The binder covers a largely hydrophobic surface of a DNA-binding helix-turn-helix protein from Providencia, formed by several helices and their adjoining loops and bordered by lysines and arginines.

Target sequence: MNNNHTISEIIGHKIKFIRERKKLPLQEVADAVGIDEMQQIRYEKGQSRIPIDKLKQYADYFGINMVTFFIFTEVEKKKIREHVKKTEKFIS

The starting design is a helical minibinder of 76 residues: MDEDELSEAELIQQLQDAAPFLVELFGPREVKKVLEEFIRESADNEDERALLQLMKEILEKIIAELEAEEEEEEED

In silico complex, binder last:
Amino acid sequence: MNNNHTISEIIGHKIKFIRERKKLPLQEVADAVGIDEMQQIRYEKGQSRIPIDKLKQYADYFGINMVTFFIFTEVEKKKIREHVKKTEKFIS
Amino acid sequence: MDEDELSEAELIQQLQDAAPFLVELFGPREVKKVLEEFIRESADNEDERALLQLMKEILEKIIAELEAEEEEEEED
Repeated sequence: MNNNHTISEIIGHKIKFIRERKKLPLQEVADAVGIDEMQQIRYEKGQSRIPIDKLKQYADYFGINMVTFFIFTEVEKKKIREHVKKTEKFIS
Repeated sequence: MDEDELSEAELIQQLQDAAPFLVELFGPREVKKVLEEFIRESADNEDERALLQLMKEILEKIIAELEAEEEEEEED
């Protein structure tokens, strides 16, 4: 099992940050990229790897550049560090 | 530009700030690998590809600096 967080998982959290900032409902965002609400929740929690073509669809829908998925505010960085610590396991 | 969408110059500045954060969390190899995938998927969008390529270049500078510091043992 992969014990390191991938950037794909953290991009799911970025999608949640953007959706909440734009005040969009989960179902609306899920519909825009052709998935159901449960899959949207899994992506946003970092529980499923998001295919690159879906990330392109999210970027188009939000009206952002895909590079934005790598950019985090200080508040977002704090939440990501908390998430990484919470799910991090020591590997020897 | 919307406040949620940054101008290209603002994106470049934020990429320079973000790159060390990502390298610290995930390691330089993982970050570069994902960026290369994004670059391949953005072949039809010149603006998007250019920004992703700039991010990759920033990461490559950081990686080169880290590797040079670690590889100074071979200095002449």

On the binder's first helix, Phe21 lies against target Phe72, Lys77, Ile80 and Arg81, and Phe26 covers the stretch around target Ile7. The second helix sets Phe38 among target Ile11, Ile52, Leu55, Met66 and Phe70, and the third runs past target Asn65, Met66 and Val67. All structures and outcomes here are computed predictions, and none has been tested in the laboratory. Each round mutates the incumbent, meaning the best design so far.

Round 1 changes binder Phe26 to Trp, and predicted binding is reduced. The larger ring keeps target Ile7 and Ile10 and reaches Phe70, but gives up His5 and Thr6, while binder Val31 loses target Ile7. The indole probably fits this end of the site less well, and Phe26 stays.

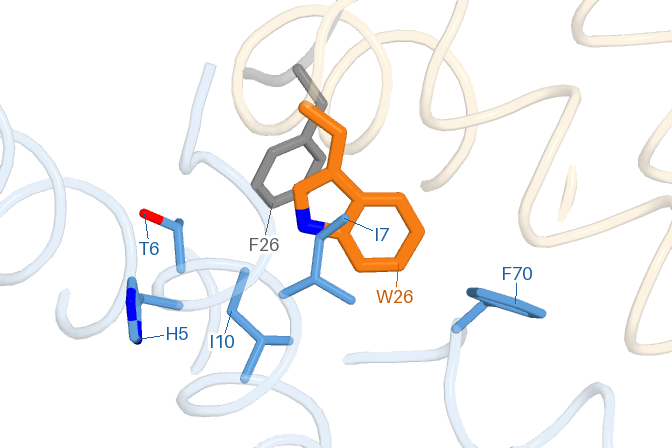
Phe26 to Trp, with the old side chain gray, the new one orange, and target His5, Thr6, Ile7, Ile10 and Phe70 blue. These views use one predicted model apiece and draw its polar contacts as dashes; the text goes by what most predictions agree on, which may be fewer bonds.

In round 2, binder Leu22 to Phe improves predicted binding. From the first helix, leucine meets only target Phe70, whereas phenylalanine also reaches Ile7, Ile10 and Phe72. In this background the ring seems to fill hydrophobic space that leucine leaves open. The variant becomes the incumbent.

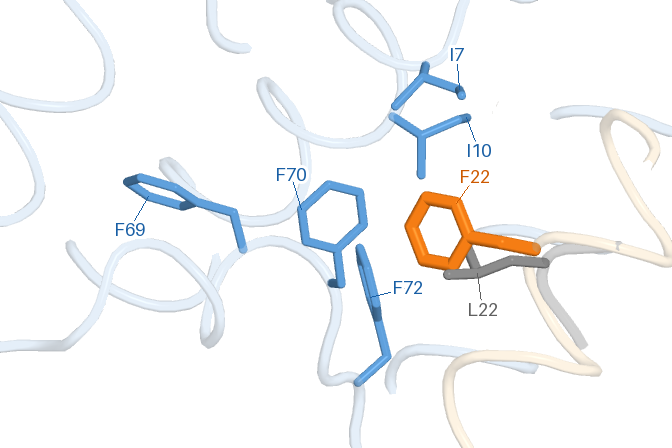
Leu22 to Phe among target Ile7, Ile10, Phe69, Phe70 and Phe72.

Round 3 combines Asp17 to Ser, Ser42 to Thr and Leu52 to Phe in the binder, and the modelled interaction gets stronger. Asp17 sits near the like charge of target Glu74; serine removes that pairing and hydrogen bonds to target Lys77. On the third helix, Phe52 keeps the leucine's contacts with target Met66 and Val67 and adds Phe70, while position 42 remains peripheral. Charge relief and fuller packing could both contribute, and all three mutations are carried forward.

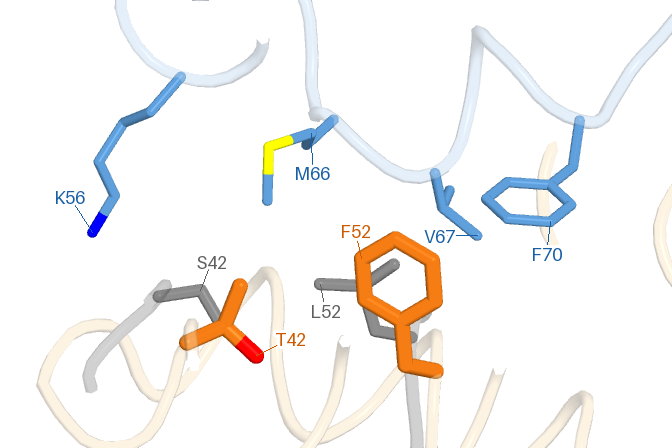
Leu52 to Phe and Ser42 to Thr, with target Lys56, Met66, Val67 and Phe70.

Binder Ala18 to Gly, in round 4, gives a poorer predicted binder. Alanine only grazes target Phe70 and Ile71, so little direct contact is at stake, but the bond from binder Ser17 to target Lys77 disappears. Glycine may loosen the first helix, and the mutation is dropped.

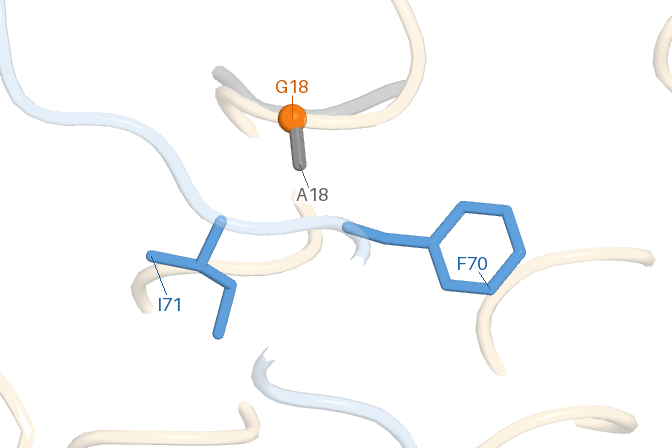
Ala18 to Gly beside target Phe70 and Ile71.

Round 5 takes binder Asp4 to Tyr and leaves predicted binding essentially unchanged. This loop residue exchanges a salt bridge with target Arg21 for packing against Lys14, Ile18, Arg21 and Thr68 and a hydrogen bond to Glu76. The added contacts bring no evident net gain, so the incumbent keeps Asp4.

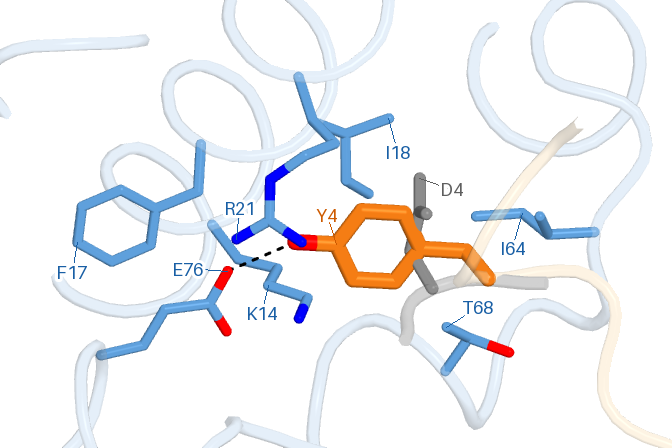
Asp4 to Tyr, with target Lys14, Ile18, Arg21, Thr68 and Glu76.

With binder Val34 to Ser, Glu41 to Asp and Glu48 to Met in round 6, the modelled interaction gets much weaker. Ser34 and Asp41 still meet target Ile7 and Ile52 respectively, but Met48 loses target Asn65 and the hydrogen bond to the Met66 backbone, and the binder shifts on the surface. The missing bond or a polar serine against isoleucine could be responsible. None of the three is kept.

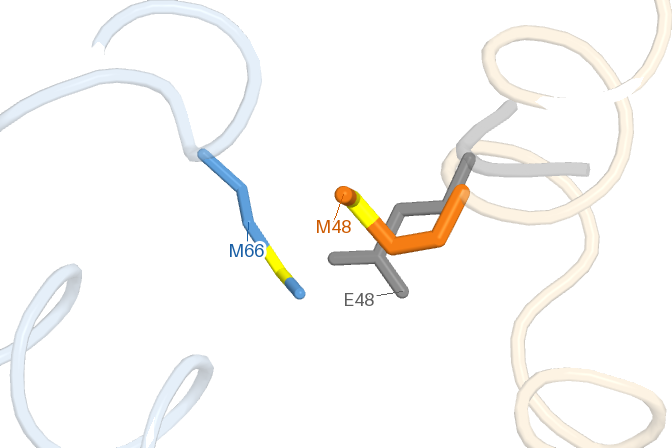
Glu48 to Met near target Met66, with the old binder laid onto the new pose.

Round 7 changes binder Phe26 to Tyr, and predicted binding is greatly reduced. Tyrosine retains target His5, Thr6, Ile7 and Ile10 and even hydrogen bonds to the backbone of His5 and Thr6, so the contacts do not explain the loss. Together with the tryptophan result, this suggests a preference for a plain phenyl ring, which the incumbent retains.

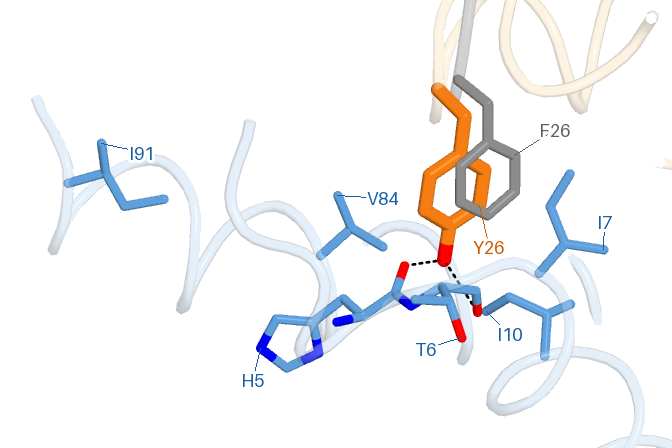
Phe26 to Tyr, with target His5, Thr6, Ile7, Ile10, Val84 and Ile91.

In round 8, binder Phe38 to Tyr makes a much poorer predicted binder and is discarded. The ring keeps target Ile52 and Leu55 but leaves Met66 and Phe70 for Arg49 and a hydrogen bond to the Ile50 backbone. Binder Leu35 also loses target Phe70. The hydroxyl's need for a polar partner may draw the ring away from the hydrophobic centre.

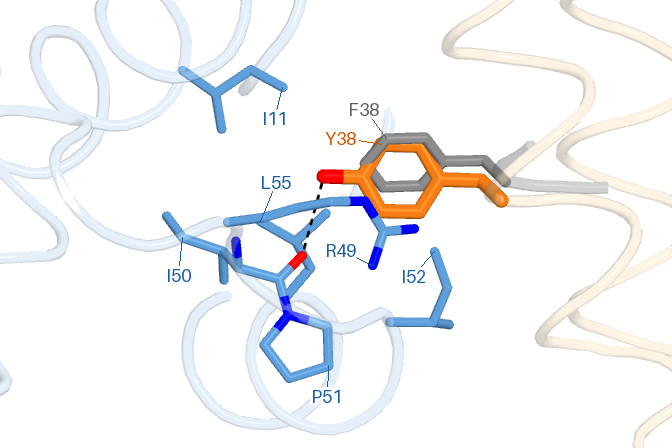
Phe38 to Tyr near target Arg49, Ile50, Ile52 and Leu55, with the old binder laid onto the new pose.

Round 9 brings binder Glu24 to Gln, Phe38 to Lys and Glu48 to Phe, and predicted binding is sharply reduced. The variant cannot be placed reliably, so its contacts are unknown. In the incumbent, which stands, Glu24 pairs with target Arg81, Phe38 sits among hydrophobic side chains and Glu48 bonds to the target backbone. A lysine in that nonpolar patch is a plausible cause, though it is not tested alone.

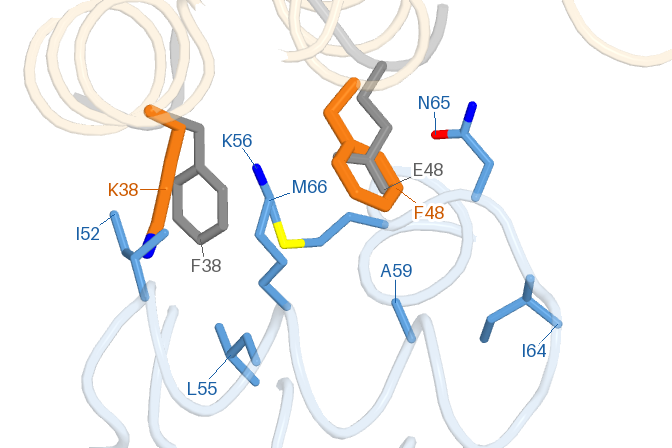
Glu48 to Phe and Phe38 to Lys, laid onto the earlier pose, with target Ile52, Leu55, Asn65 and Met66.

Binder Glu3 to Leu, Ser17 to Lys and Ala18 to Gly, in round 10, make the modelled interaction far weaker. Position 3 trades a salt bridge with target Arg21 for contact with Thr68 and Ile71. Lys17 bonds to target Lys77 through backbone but brings a positive charge near it, and Gly18 makes only faint contact. The glycine is already unfavorable alone, and the other mutations may add to its cost. All are set aside.

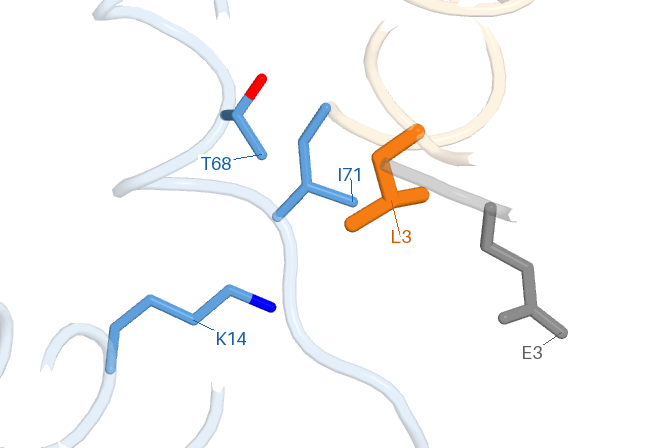
Glu3 to Leu near target Lys14, Thr68 and Ile71, with the old binder laid onto the new pose.

Round 11 changes binder Phe21 to Leu, and predicted binding is greatly reduced. Phenylalanine rests against target Phe72, Lys77, Ile80 and Arg81; with leucine, no dependable bound arrangement emerges. A smaller aliphatic group probably cannot replace the broad ring between these hydrophobic and long basic side chains. The incumbent stands.

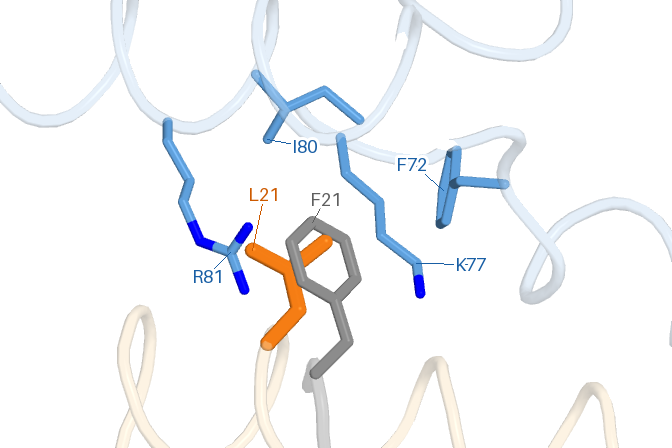
Phe21 to Leu, with target Phe72, Lys77, Ile80 and Arg81.

In round 12, binder Phe21 to Ile also yields a much poorer predicted binder, again with its placement uncertain. Isoleucine is as nonpolar as leucine but branched differently, so the failure of both suggests that the site beside target Phe72 needs the size or flat face of a ring. Phe21 is retained.

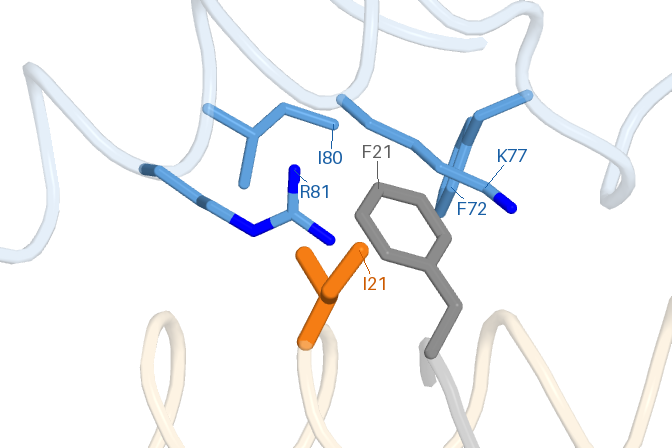
Phe21 to Ile, with target Phe72, Lys77, Ile80 and Arg81.

Round 13 combines binder Ser17 to Tyr, Ala18 to Met and Glu48 to Thr, and the modelled interaction gets much weaker. No trustworthy complex is predicted, and the set is dropped. Larger residues at 17 and 18 might crowd the surface around target Lys77, Phe70 and Ile71, and threonine may be too short to reach the Met66 backbone, but these effects cannot be separated.

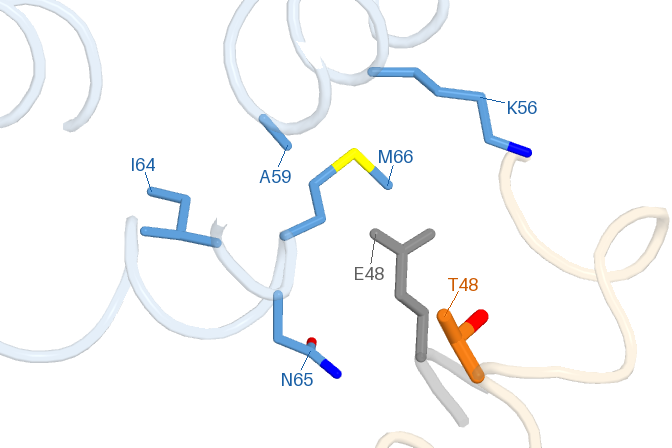
Glu48 to Thr, laid onto the earlier pose, with target Lys56, Ala59, Ile64, Asn65 and Met66.

With binder Glu24 to Tyr, Leu51 to Val and Phe52 to Tyr in round 14, predicted binding is far lower, and the binder's position is unresolved. The mutations remove the charge that pairs with target Arg81, shorten a side chain that meets Val67, and add a hydroxyl to the ring lying against Met66, Val67 and Phe70. Any of these could matter, and none is carried forward.

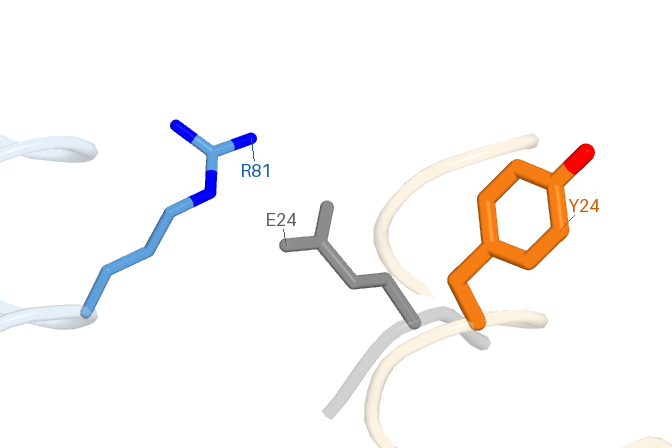
Glu24 to Tyr, laid onto the earlier pose, beside target Arg81.

Round 15 introduces binder Leu15 to Ile, Glu24 to Phe and Met55 to Phe, with predicted binding about unchanged. Position 15 moves from target Ile71 to Val67, position 55 stays on Phe70, and position 24 lets go of Arg81. The bond from binder Ser17 to target Lys77 also goes, so these polar links appear dispensable here, although new contacts near the binder's N-terminus may compensate. The incumbent remains.

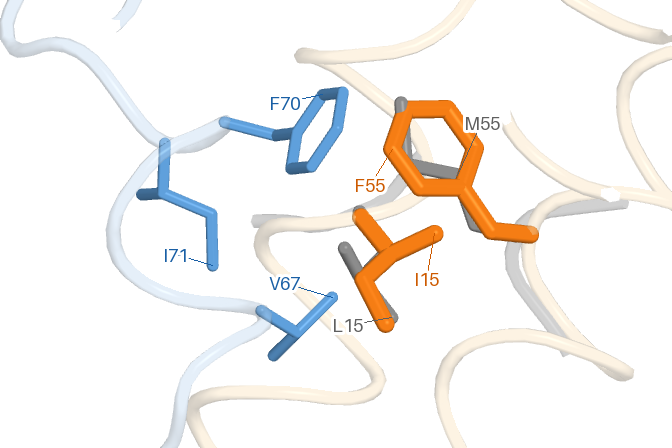
Leu15 to Ile and Met55 to Phe, with target Val67, Phe70 and Ile71.

In round 16, binder Phe22 to Leu leaves the modelled interaction about as strong as before. Contact shrinks from target Ile7, Phe70 and Phe72 to Phe70 alone, yet undoing round 2 has little effect. One possibility is that binder Phe52, which now also covers target Phe70, makes the ring at 22 less important. Phe22 stays in the incumbent.

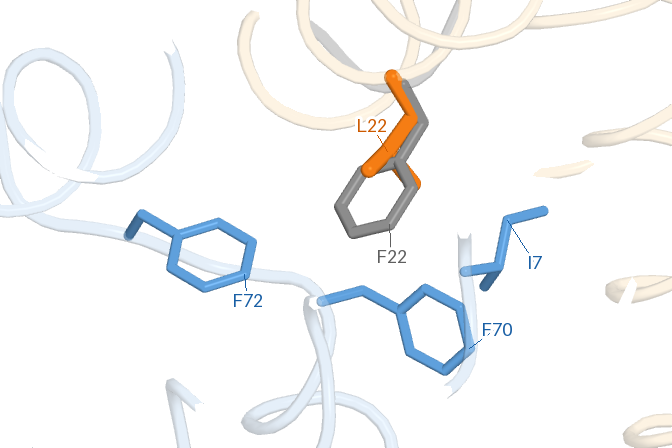
Phe22 to Leu, with target Ile7, Phe70 and Phe72.

Round 17 changes binder Met1 to Asp, and predicted binding is improved. Methionine only brushes target Arg21, and aspartate has no lasting partner. Nearby, however, binder Asp2 gains a salt bridge with target Lys22, while binder Leu6 and Leu11 pick up target Ile71 and Asn65 respectively. A more acidic tail may settle better along this basic edge. The variant becomes the incumbent.

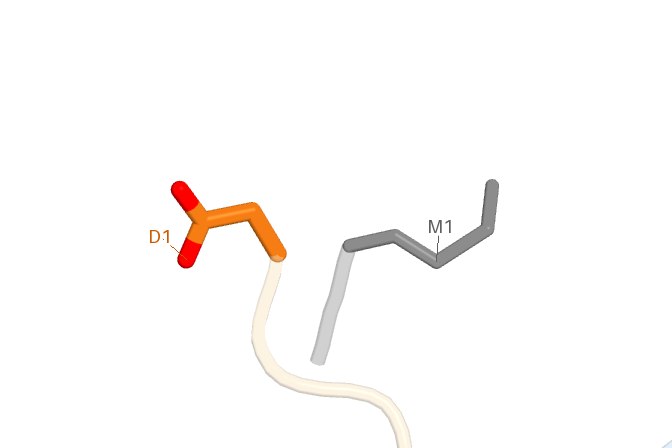
Met1 to Asp, with the old binder laid onto the new pose and no target residue close enough to be drawn.

Binder Glu30 to Arg, in round 18, makes no clear difference to predicted binding and is not adopted. On the second helix, glutamate just skims target Ile7, and arginine makes similarly light contact with Asn3, Ile7 and Ser92. Tolerance of a charge reversal is consistent with a position on the rim.

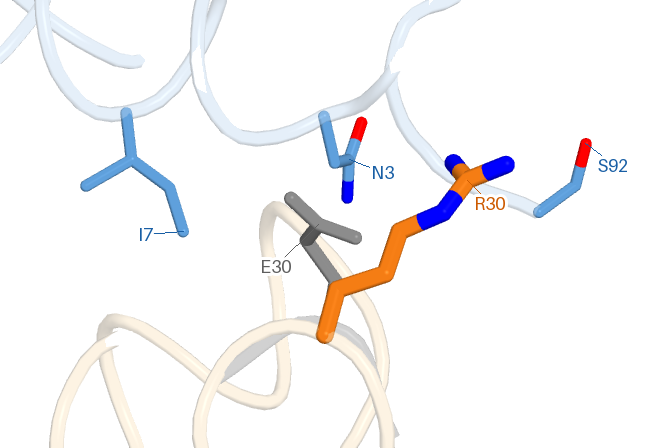
Glu30 to Arg, with target Asn3, Ile7 and Ser92.

The best design overall comes from round 17 and is a much better predicted binder than the start, with a confidently modelled interface. It carries Met1 to Asp, Asp17 to Ser, Leu22 to Phe, Ser42 to Thr and Leu52 to Phe.

Final sequence: DDEDELSEAELIQQLQSAAPFFVELFGPREVKKVLEEFIRETADNEDERALFQLMKEILEKIIAELEAEEEEEEED

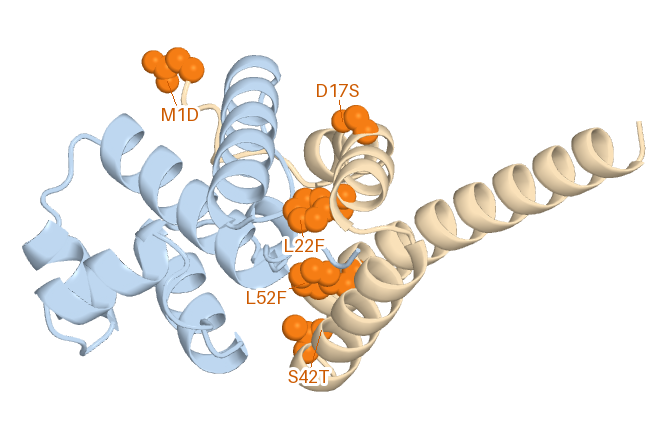
The whole final complex, with the target pale blue, the binder pale orange and the side chains that differ from the start as orange spheres.

For this target, the predictions favor a binder built around phenylalanines: Phe21 against target Phe72 and Ile80, Phe26 against target Ile7 and Ile10, and Phe38 against target Ile52, Leu55, Met66 and Phe70. They also favor hydrophobic cover of target Phe70 from binder positions 22, 52 and 55, with either leucine or phenylalanine serving at 22 once the round 3 mutations are present. Around this core, the preferred design has an acidic N-terminal tail facing target Lys14, Arg21 and Lys22, and alanine at binder position 18. A small neutral residue at 17 and a glutamate at 48 that reaches the target backbone also appear suitable, though the evidence for both comes only from combined mutations.

The changes to avoid, according to the predictions, are leucine or isoleucine at binder position 21, tyrosine at 26 or 38, tryptophan at 26 and glycine at 18. At 26 and 38, a plain nonpolar ring is favored even when a hydroxyl offers a new hydrogen bond.